Design review of a minibinder against an Escherichia coli methyl-accepting chemotaxis protein

The target was a helical portion of an E. coli methyl-accepting chemotaxis protein, one of the receptors that let bacteria follow chemical gradients. The site was a long stretch of helical surface, mostly nonpolar with scattered polar and charged residues, and the starting design laid two helices along it, joined by a loop.

Target sequence: GSEVVSQVMSKMQAITDSSRRIADIISVMDGIAFQTNILALNAAVEAARAGEQGRGFAVVAGEVRALAQRSAQAAREIKTLIGQSVDNVDAGSRLVGEAGETMTEIVSQVKRVA

Starting binder, 70 residues: DPELEEILRKAESALETFIIDAEKIIKALKKLLKKSNFGKDYIKKLIKRFEELIALAKEAYDEIKELKEE

Computed backbone of the complex, before any changes:
């Protein structure tokens, strides 16, 4: 294949690798957010049982749960979008490879005529 | 590439917003930790969880910035 095709394929591979690292990091965040949501729920229950002593804590625990839930939803959305992007890069890599094979065939046919 | 750029921009914005909100939560938790003997173990665990999330969010943010420069 041409050097240009190889350079495009290499760059597309780098994009795929980086995108997968981002998705992995986000997946770890989603897991921690889930654990944080459970911890905040338990804390909110404990705060409710404590009455006035737990009132300030209950408010913050509620904010923690809300943030954890929004974070989990955002993480799943970002992960889905990045996955679609990786799929598009993989499809493009295939098309570039097919184009490279076609250009190789054309060059071969031109040389044969010459 | 325009589609990828938009996806990365959305992810970047979401991470930035999360970091800001998480830092506010940590400040509130640290304030509660000083004022209350109630729930100290929960408060310490929650602070640690958000510190871990911020570190991961910053790592992801940095990866996104590097990817956008390509």
């Amino acid at each position: 294949g041409s050097e240009v095709v190889s350079q495009v394929m290499s760059k597309m591979q780098a994009i795929t690798d980086s995108s997968r690292r981002i998705a992995d990091i986000i997946s770890v965040m989603d897991g921690i957010a889930f654990q944080t949501n459970i911890l905040a729920l338990n804390a909110a229950v404990e705060a409710a049982r404590a009455g006035e002593q737990g009132r300030g804590f209950a408010v913050v625990a509620g904010e923690v749960r809300a943030l954890a839930q929004r974070s989990a939803q955002a993480a799943r959305e970002i992960k889905t979008l990045i996955g679609q992007s990786v799929d598009n890069v993989d499809a493009g890599s295939r098309l570039v490879g097919e184009a490279g094979e076609t250009m190789t065939e054309i060059v071969s046919q031109v040389k044969r005529v010459a | 590439d325009p589609e990828l750029e938009e996806i990365l921009r959305k992810a970047e914005s979401a991470l930035e917003t999360f970091i800001i909100d998480a830092e506010k939560i940590i400040k509130a938790l640290k304030k509660l930790l000083k004022k209350s003997n109630f729930g100290k173990d929960y408060i310490k665990k929650l602070i640690k969880r958000f510190e871990e999330l911020i570190a991961l969010a910053k790592e992801a943010y940095d990866e996104i910035k590097e990817l956008k420069e390509e």

All structures and changes in binding were computed predictions, and none was measured. Each trial edited the binder and was compared with the current lead, initially the starting design.

Trial 1 applied Phe38Leu + Ile43Arg + Lys45Glu, and predicted binding went down. The binder could no longer be placed reliably. Its loop residue Phe38 had covered target Glu46, Ala47, Ala50, Gly54 and Phe57, while Ile43 and Lys45 in the second helix had met target Phe57 and Leu39. A smaller loop side chain and a new charge beside an aromatic ring could each have weakened this end, but the edits were not separated.

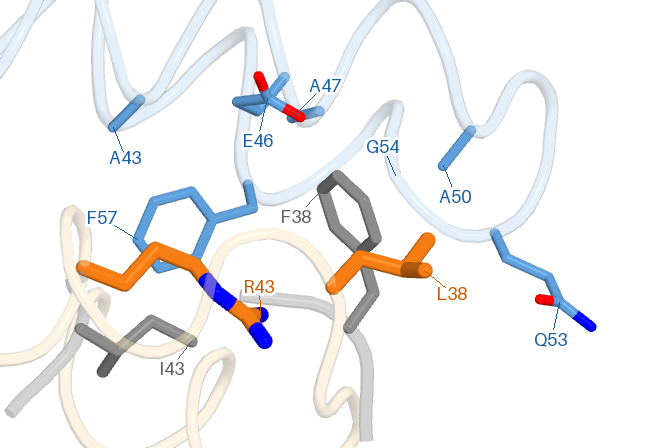
Phe38Leu and Ile43Arg near target Ala47, Ala50 and Phe57, with old side chains gray, new ones orange and target residues blue. Throughout, dashed lines are the polar contacts of just the one model drawn; only those that persist from model to model count as bonds in the text.

With Tyr42Asp + Arg49Gln + Leu67Asn in place, all on the second helix, trial 2 was predicted to underperform the current lead. Binder Tyr42 had reached target Leu39, Asn42, Ala43, Glu46 and Phe57, whereas aspartate kept only Ala43 and Phe57. Binder Gln49 and Asn67 formed hydrogen bonds to target Thr36 and Ser18 respectively, but Asn67 lost target Ile15. The new bonds apparently did not repay the lost nonpolar coverage.

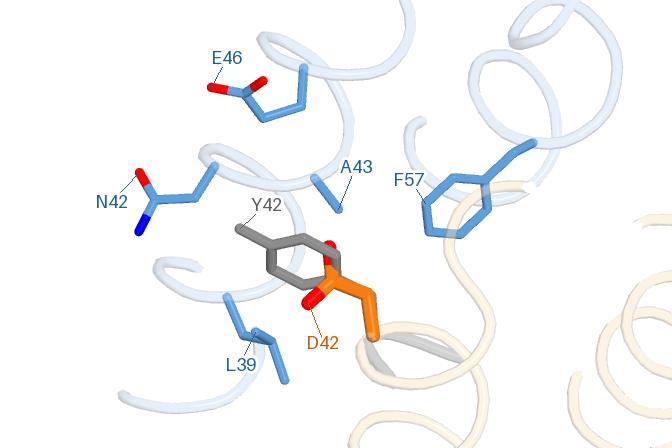
Tyr42Asp beside target Leu39, Asn42, Ala43, Glu46 and Phe57.

Trial 3 evaluated Leu29Ile + Leu46Lys, which badly hurt modelled binding and left the binder's position uncertain. Leu29 in the binder's first helix had rested on target Val60, and Leu46 in its second on target Leu39, Ala40 and Val64. Burying lysine's charge in that greasy patch seemed the likelier problem, although the change in branching at binder position 29 may have contributed.

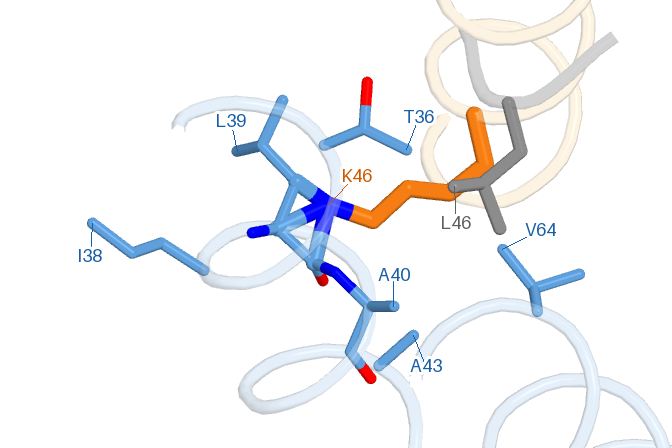
Leu46Lys among target Leu39, Ala40, Ala43 and Val64.

When trial 4 introduced Glu59Ser, predicted binding stayed flat. Binder Glu59, in the second helix, had leaned on target Ile25, which the shorter serine only grazed. That contact seemed to contribute little, and the edit was not kept.

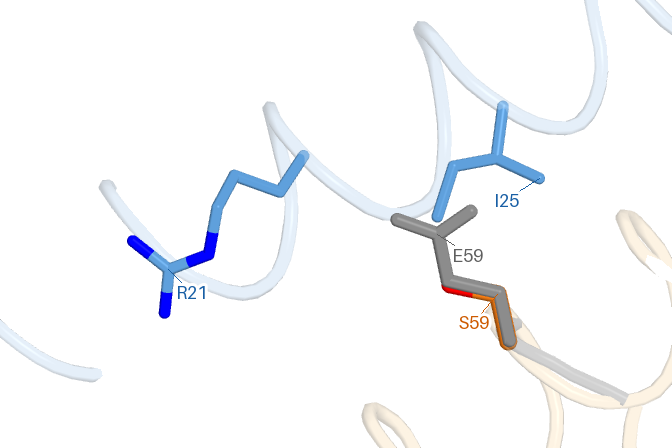
Glu59Ser near target Arg21 and Ile25.

Carrying Phe50Met + Leu67Met, the trial 5 binder was predicted to outbind the current lead. Midway along the second helix, binder Phe50 had touched target Thr36, Val64 and Leu67, and methionine retained only Leu67. Near the helix's end, binder Met67 preserved the contacts with target Ile15 and Ser18. Elsewhere, binder Leu46 gained target Phe57 and binder Leu53 gained target Ala33. Flexible methionines may have let the helix settle better, though neither could be credited alone. Both were carried forward.

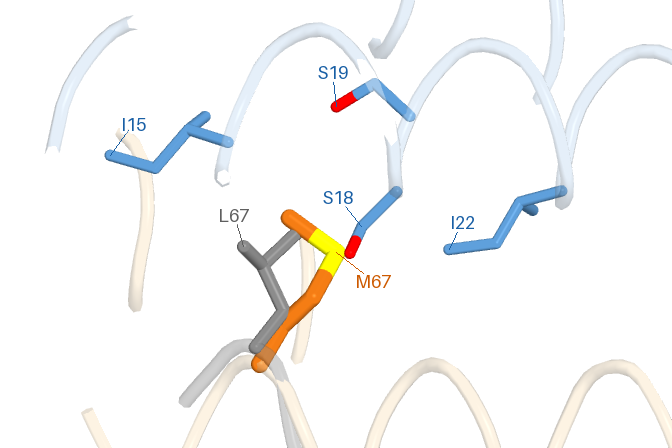
Leu67Met beside target Ile15, Ser18, Ser19 and Ile22.

Trial 6 tested Leu32Val, which neither helped nor hurt predicted binding. Late in the first helix, binder Leu32 had spanned target Gly56, Phe57 and Val60, while valine reached only Phe57. A smaller hydrophobic residue appeared sufficient, but the current lead kept its leucine.

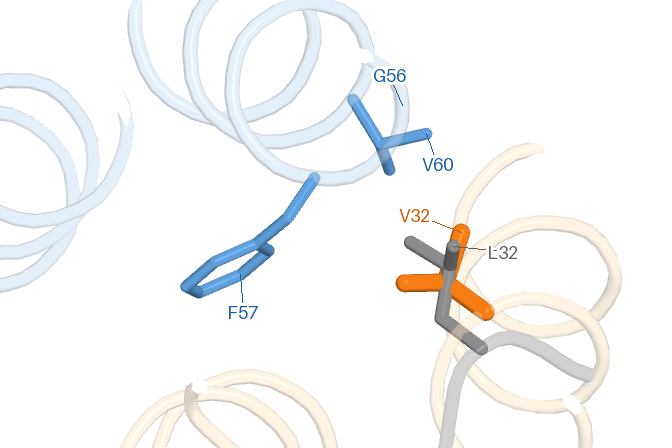
Leu32Val facing target Gly56, Phe57 and Val60.

Once Ile25Met + Phe38Ser + Ala60Leu was applied in trial 7, predicted binding fell sharply, and no dependable arrangement emerged. Binder Ile25 had lain against target Glu63, Val64 and Leu67, and binder Ala60 against target Ile25. Serine removed the loop's aromatic cover over target Ala50 and Phe57, while leucine added bulk where alanine had fitted. Either could have unsettled the complex, and an effect of the methionine could not be excluded.

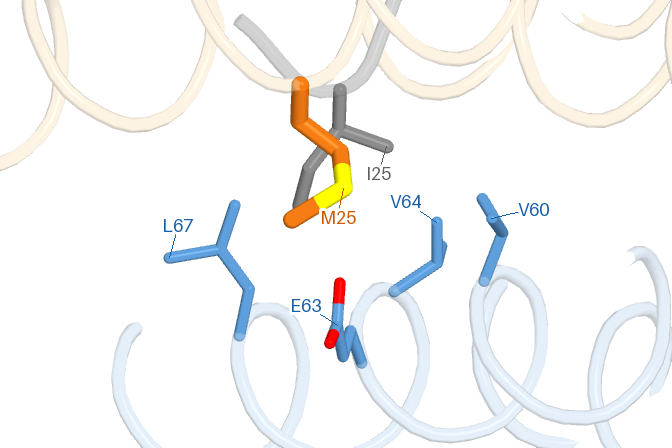
Ile25Met near target Val60, Glu63, Val64 and Leu67.

With Glu3Ser + Ile64Tyr, trial 8 fell far short of the current lead in the prediction. Binder Glu3, near the N-terminus, had only brushed target Asn88, and serine made no lasting contact. In the second helix, binder Ile64 had sat firmly on target Ile22, which tyrosine hardly reached. A poorly fitting ring was a plausible cause, but the change at binder position 3 was not ruled out.

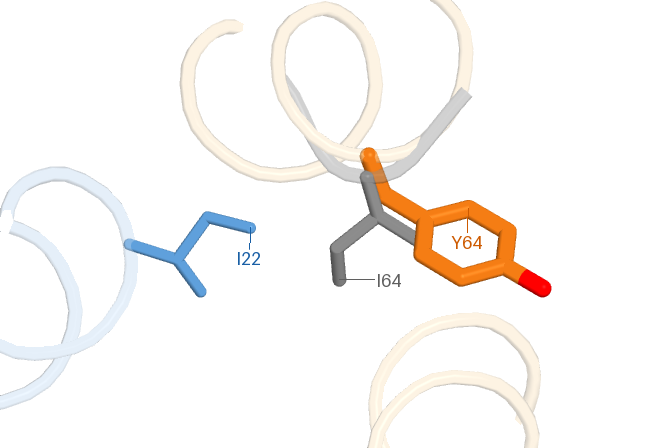
Ile64Tyr beside target Ile22.

Trial 9 examined Phe38Tyr + Glu63Trp, which hurt computed binding. Binder Tyr38 kept the phenylalanine's contacts and added a hydrogen bond to the backbone of target Glu46. Binder Trp63 still lay on target Arg21 and Ile22, but gave up the glutamate's salt bridge to Arg21 and its hydrogen bond to target Ser18. Losing those polar partners was the more evident cost, although the edits were tested only together.

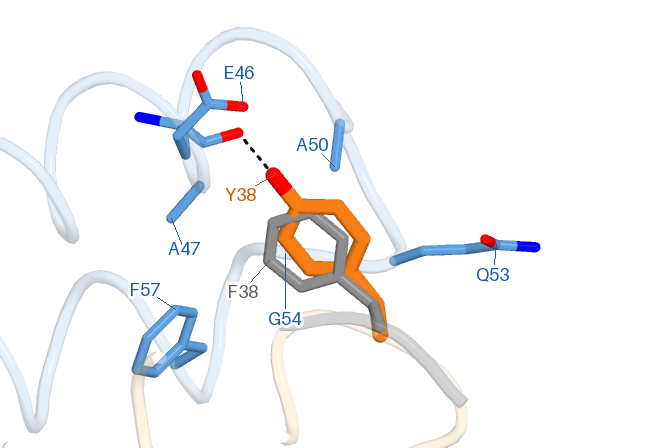
Phe38Tyr near target Glu46, Ala47, Ala50, Gly54 and Phe57.

When Phe18Tyr was applied alone in trial 10, predicted binding went down. This first-helix residue kept its contacts with target Leu67 and Ser71 and added target Met29, so lost contacts did not explain the result. In this design, the hydroxyl may have been partly buried without a hydrogen-bonding partner.

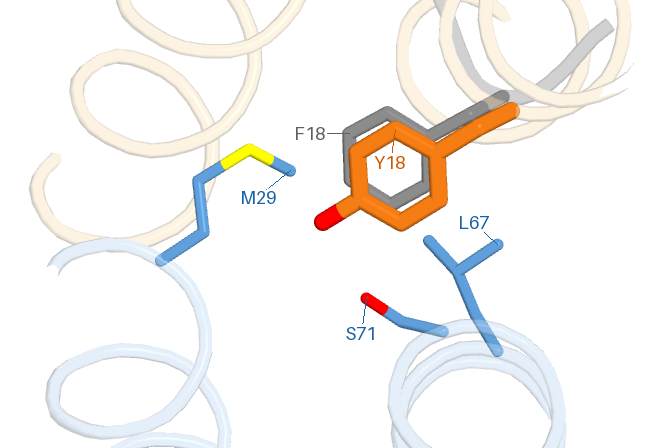
Phe18Tyr among target Met29, Leu67 and Ser71.

With Ala11Leu + Leu29Ile in the first helix, trial 11 was expected to bind less well than the current lead. Binder Leu11 added target Ile26 to the alanine's contact with target Ile78, and binder Ile29 stayed on target Val60. Other contacts were reshuffled, with binder Ile25 losing target Val64 and binder Tyr42 losing target Ala43. The extra bulk may have nudged the helices out of their fit.

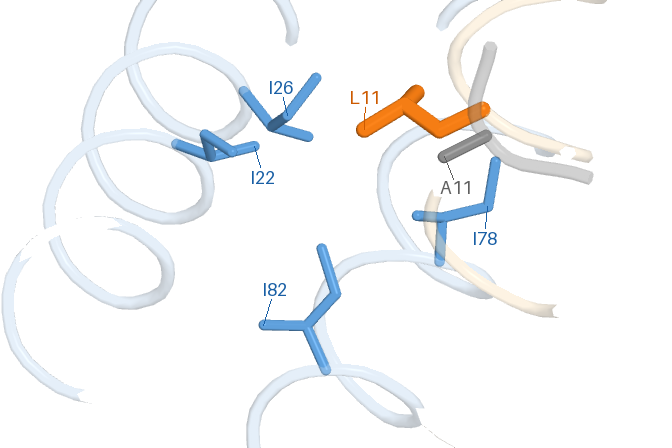
Ala11Leu near target Ile22, Ile26, Ile78 and Ile82.

Trial 12 evaluated Leu53Met, which helped predicted binding. In the middle of the second helix, binder Leu53 had contacted target Met29, Ile32 and Ala33. Methionine held these and extended to target Thr36, while binder Phe18 picked up target Met29. A longer, unbranched side chain seemed to follow this mostly nonpolar surface better. The edit joined the current lead.

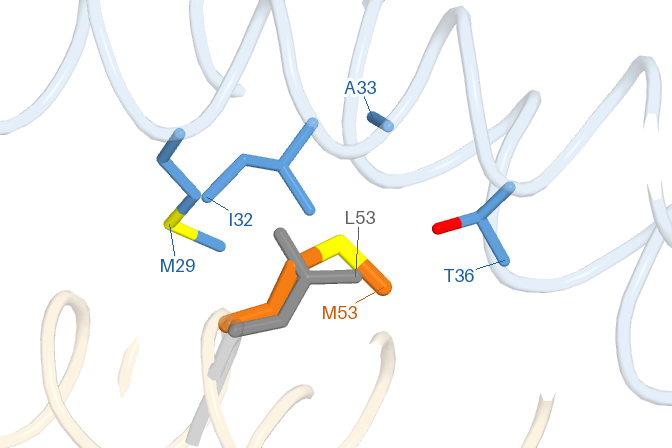
Leu53Met against target Met29, Ile32, Ala33 and Thr36.

After Ile25Asp was introduced in trial 13, modelled binding stayed flat. Isoleucine at this first-helix position had touched target Glu63 and Leu67. Aspartate instead touched target Val64 and brought its negative charge close to target Glu63, which would ordinarily be unfavorable. A new contact between binder Asp21 and target Leu67 may have compensated. The edit was not retained.

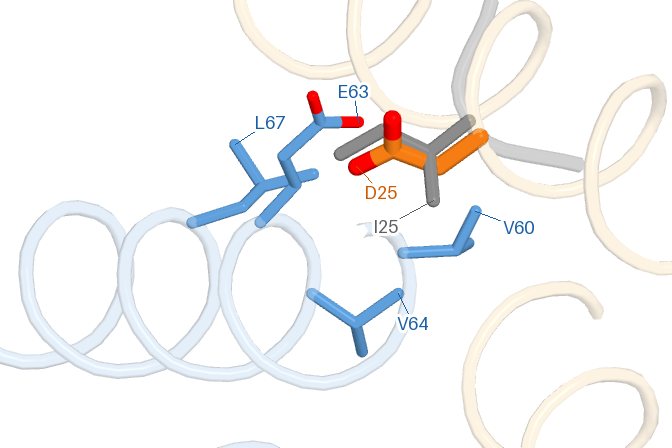
Ile25Asp near target Glu63, Val64 and Leu67.

With Ile25Ser + Phe38Gly + Met53Leu, trial 14 was predicted to underperform the current lead by a wide margin. Binder Ser25 only skimmed target Val64 and Leu67, Gly38 gave up all the ring's steady contacts, and Leu53 no longer reached target Thr36. Since binder position 25 had tolerated aspartate, the stripped loop and the reversal of the methionine gain were the stronger suspects.

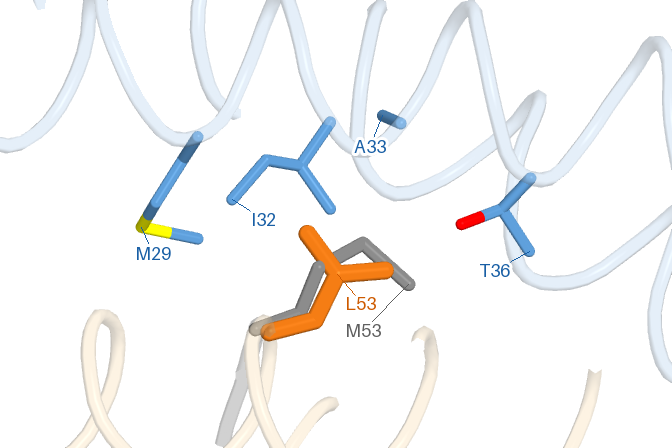
Met53Leu beside target Met29, Ile32, Ala33 and Thr36.

Trial 15 tested Glu3Met + Met53Leu, which severely hurt predicted binding and left no trustworthy placement. Binder Met53 had covered target Met29, Ile32, Ala33 and Thr36, so its reversal probably cost something. Yet earlier designs had docked with leucine there, and the faint contact of binder Glu3 with target Asn88 did not explain so large a drop.

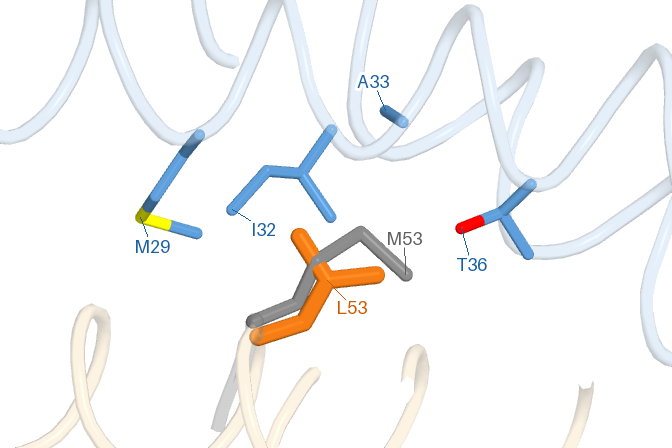
Met53Leu with target Met29, Ile32, Ala33 and Thr36 around it.

When trial 16 applied Phe18Tyr + Asp21Glu + Lys65Gln, predicted binding went up. Binder Tyr18 kept target Leu67 and Ser71 but lost target Met29. The longer binder Glu21 preserved the salt bridge to target Arg70 and also reached target Leu67, while binder position 65 had no steady contact before or after. Binder Arg49 gained a hydrogen bond to target Gln35, though binder Met53 lost target Ala33 and Thr36. Tyrosine alone had been unfavorable in an earlier lead, so either its surroundings now suited it or the other edits outweighed it. All three were carried forward.

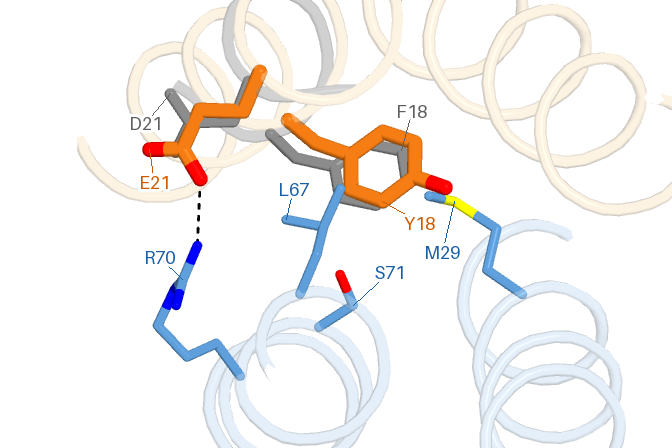
Phe18Tyr and Asp21Glu near target Met29, Leu67, Arg70 and Ser71.

With Leu46Ser in place, trial 17 was predicted to outbind the current lead. Binder Leu46 had pressed against target Leu39, Ala40 and Phe57, whereas serine only grazed Leu39 and Phe57. Far away, binder Asp1 and Leu4 gained target Ile15, and Leu4 also gained target Ser19, while binder Ala11 left target Ile78 and binder Tyr18 left target Ser71. Removing bulk apparently let the whole binder reseat, which suggested that the leucine's own contacts had been dispensable. The edit was kept.

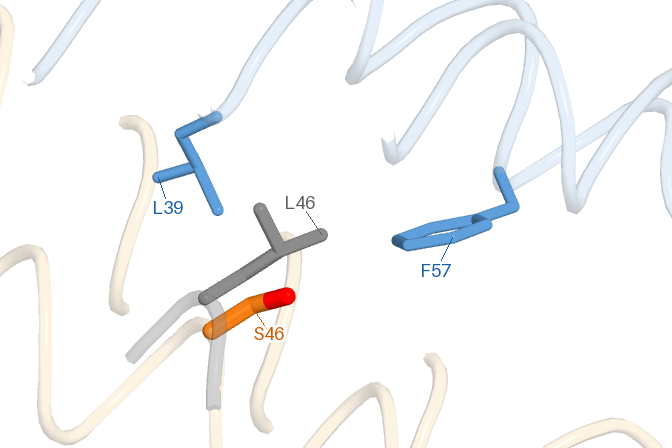
Leu46Ser near target Leu39 and Phe57, with the old binder laid onto the new pose.

That design was the best overall, combining Phe18Tyr + Asp21Glu + Leu46Ser + Phe50Met + Leu53Met + Lys65Gln + Leu67Met. It was predicted to bind far better than the start, with a confidently modelled interface.

Final binder: DPELEEILRKAESALETYIIEAEKIIKALKKLLKKSNFGKDYIKKSIKRMEEMIALAKEAYDEIQEMKEE

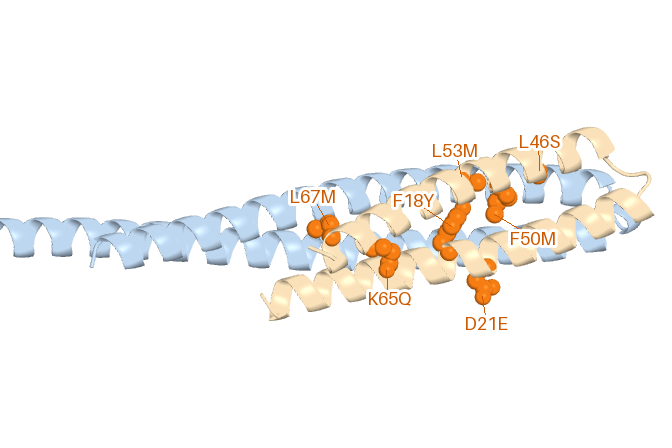
The whole final complex, with the target pale blue, the binder pale orange and side chains differing from the start as orange spheres.

The predictions favored nonpolar coverage along the whole site. At the loop end, binder Phe38 and Tyr42 covered the region around target Glu46 and Phe57, supported by binder Leu29, Leu32 and Ile43. In the final model's center, binder Met50 met target Leu39, Met53 met target Gln35 and Thr36, and Tyr18 met target Ile32, Thr36 and Leu67, hydrogen bonding to Thr36. At the far end, binder Leu4, Ile7, Leu8 and Met67 surrounded target Ile22, with Ile64 on target Ile25 and acidic Glu63 and Glu70 paired with target Arg21.

The clearest preferences, each isolated by a single edit, were methionine at binder position 53 and a small serine at 46. Binder positions 25, 32 and 59 tolerated smaller residues, while tyrosine at 18 appeared to depend on context. On the weaker evidence of combined edits, the predictions favored methionines at binder positions 50 and 67, glutamate at 21, and keeping Glu3, Phe38, Tyr42 and Glu63. They argued against positive charge at binder positions 43 and 46, extra bulk at 11, 60 and 64, and trading broad nonpolar contact for isolated hydrogen bonds.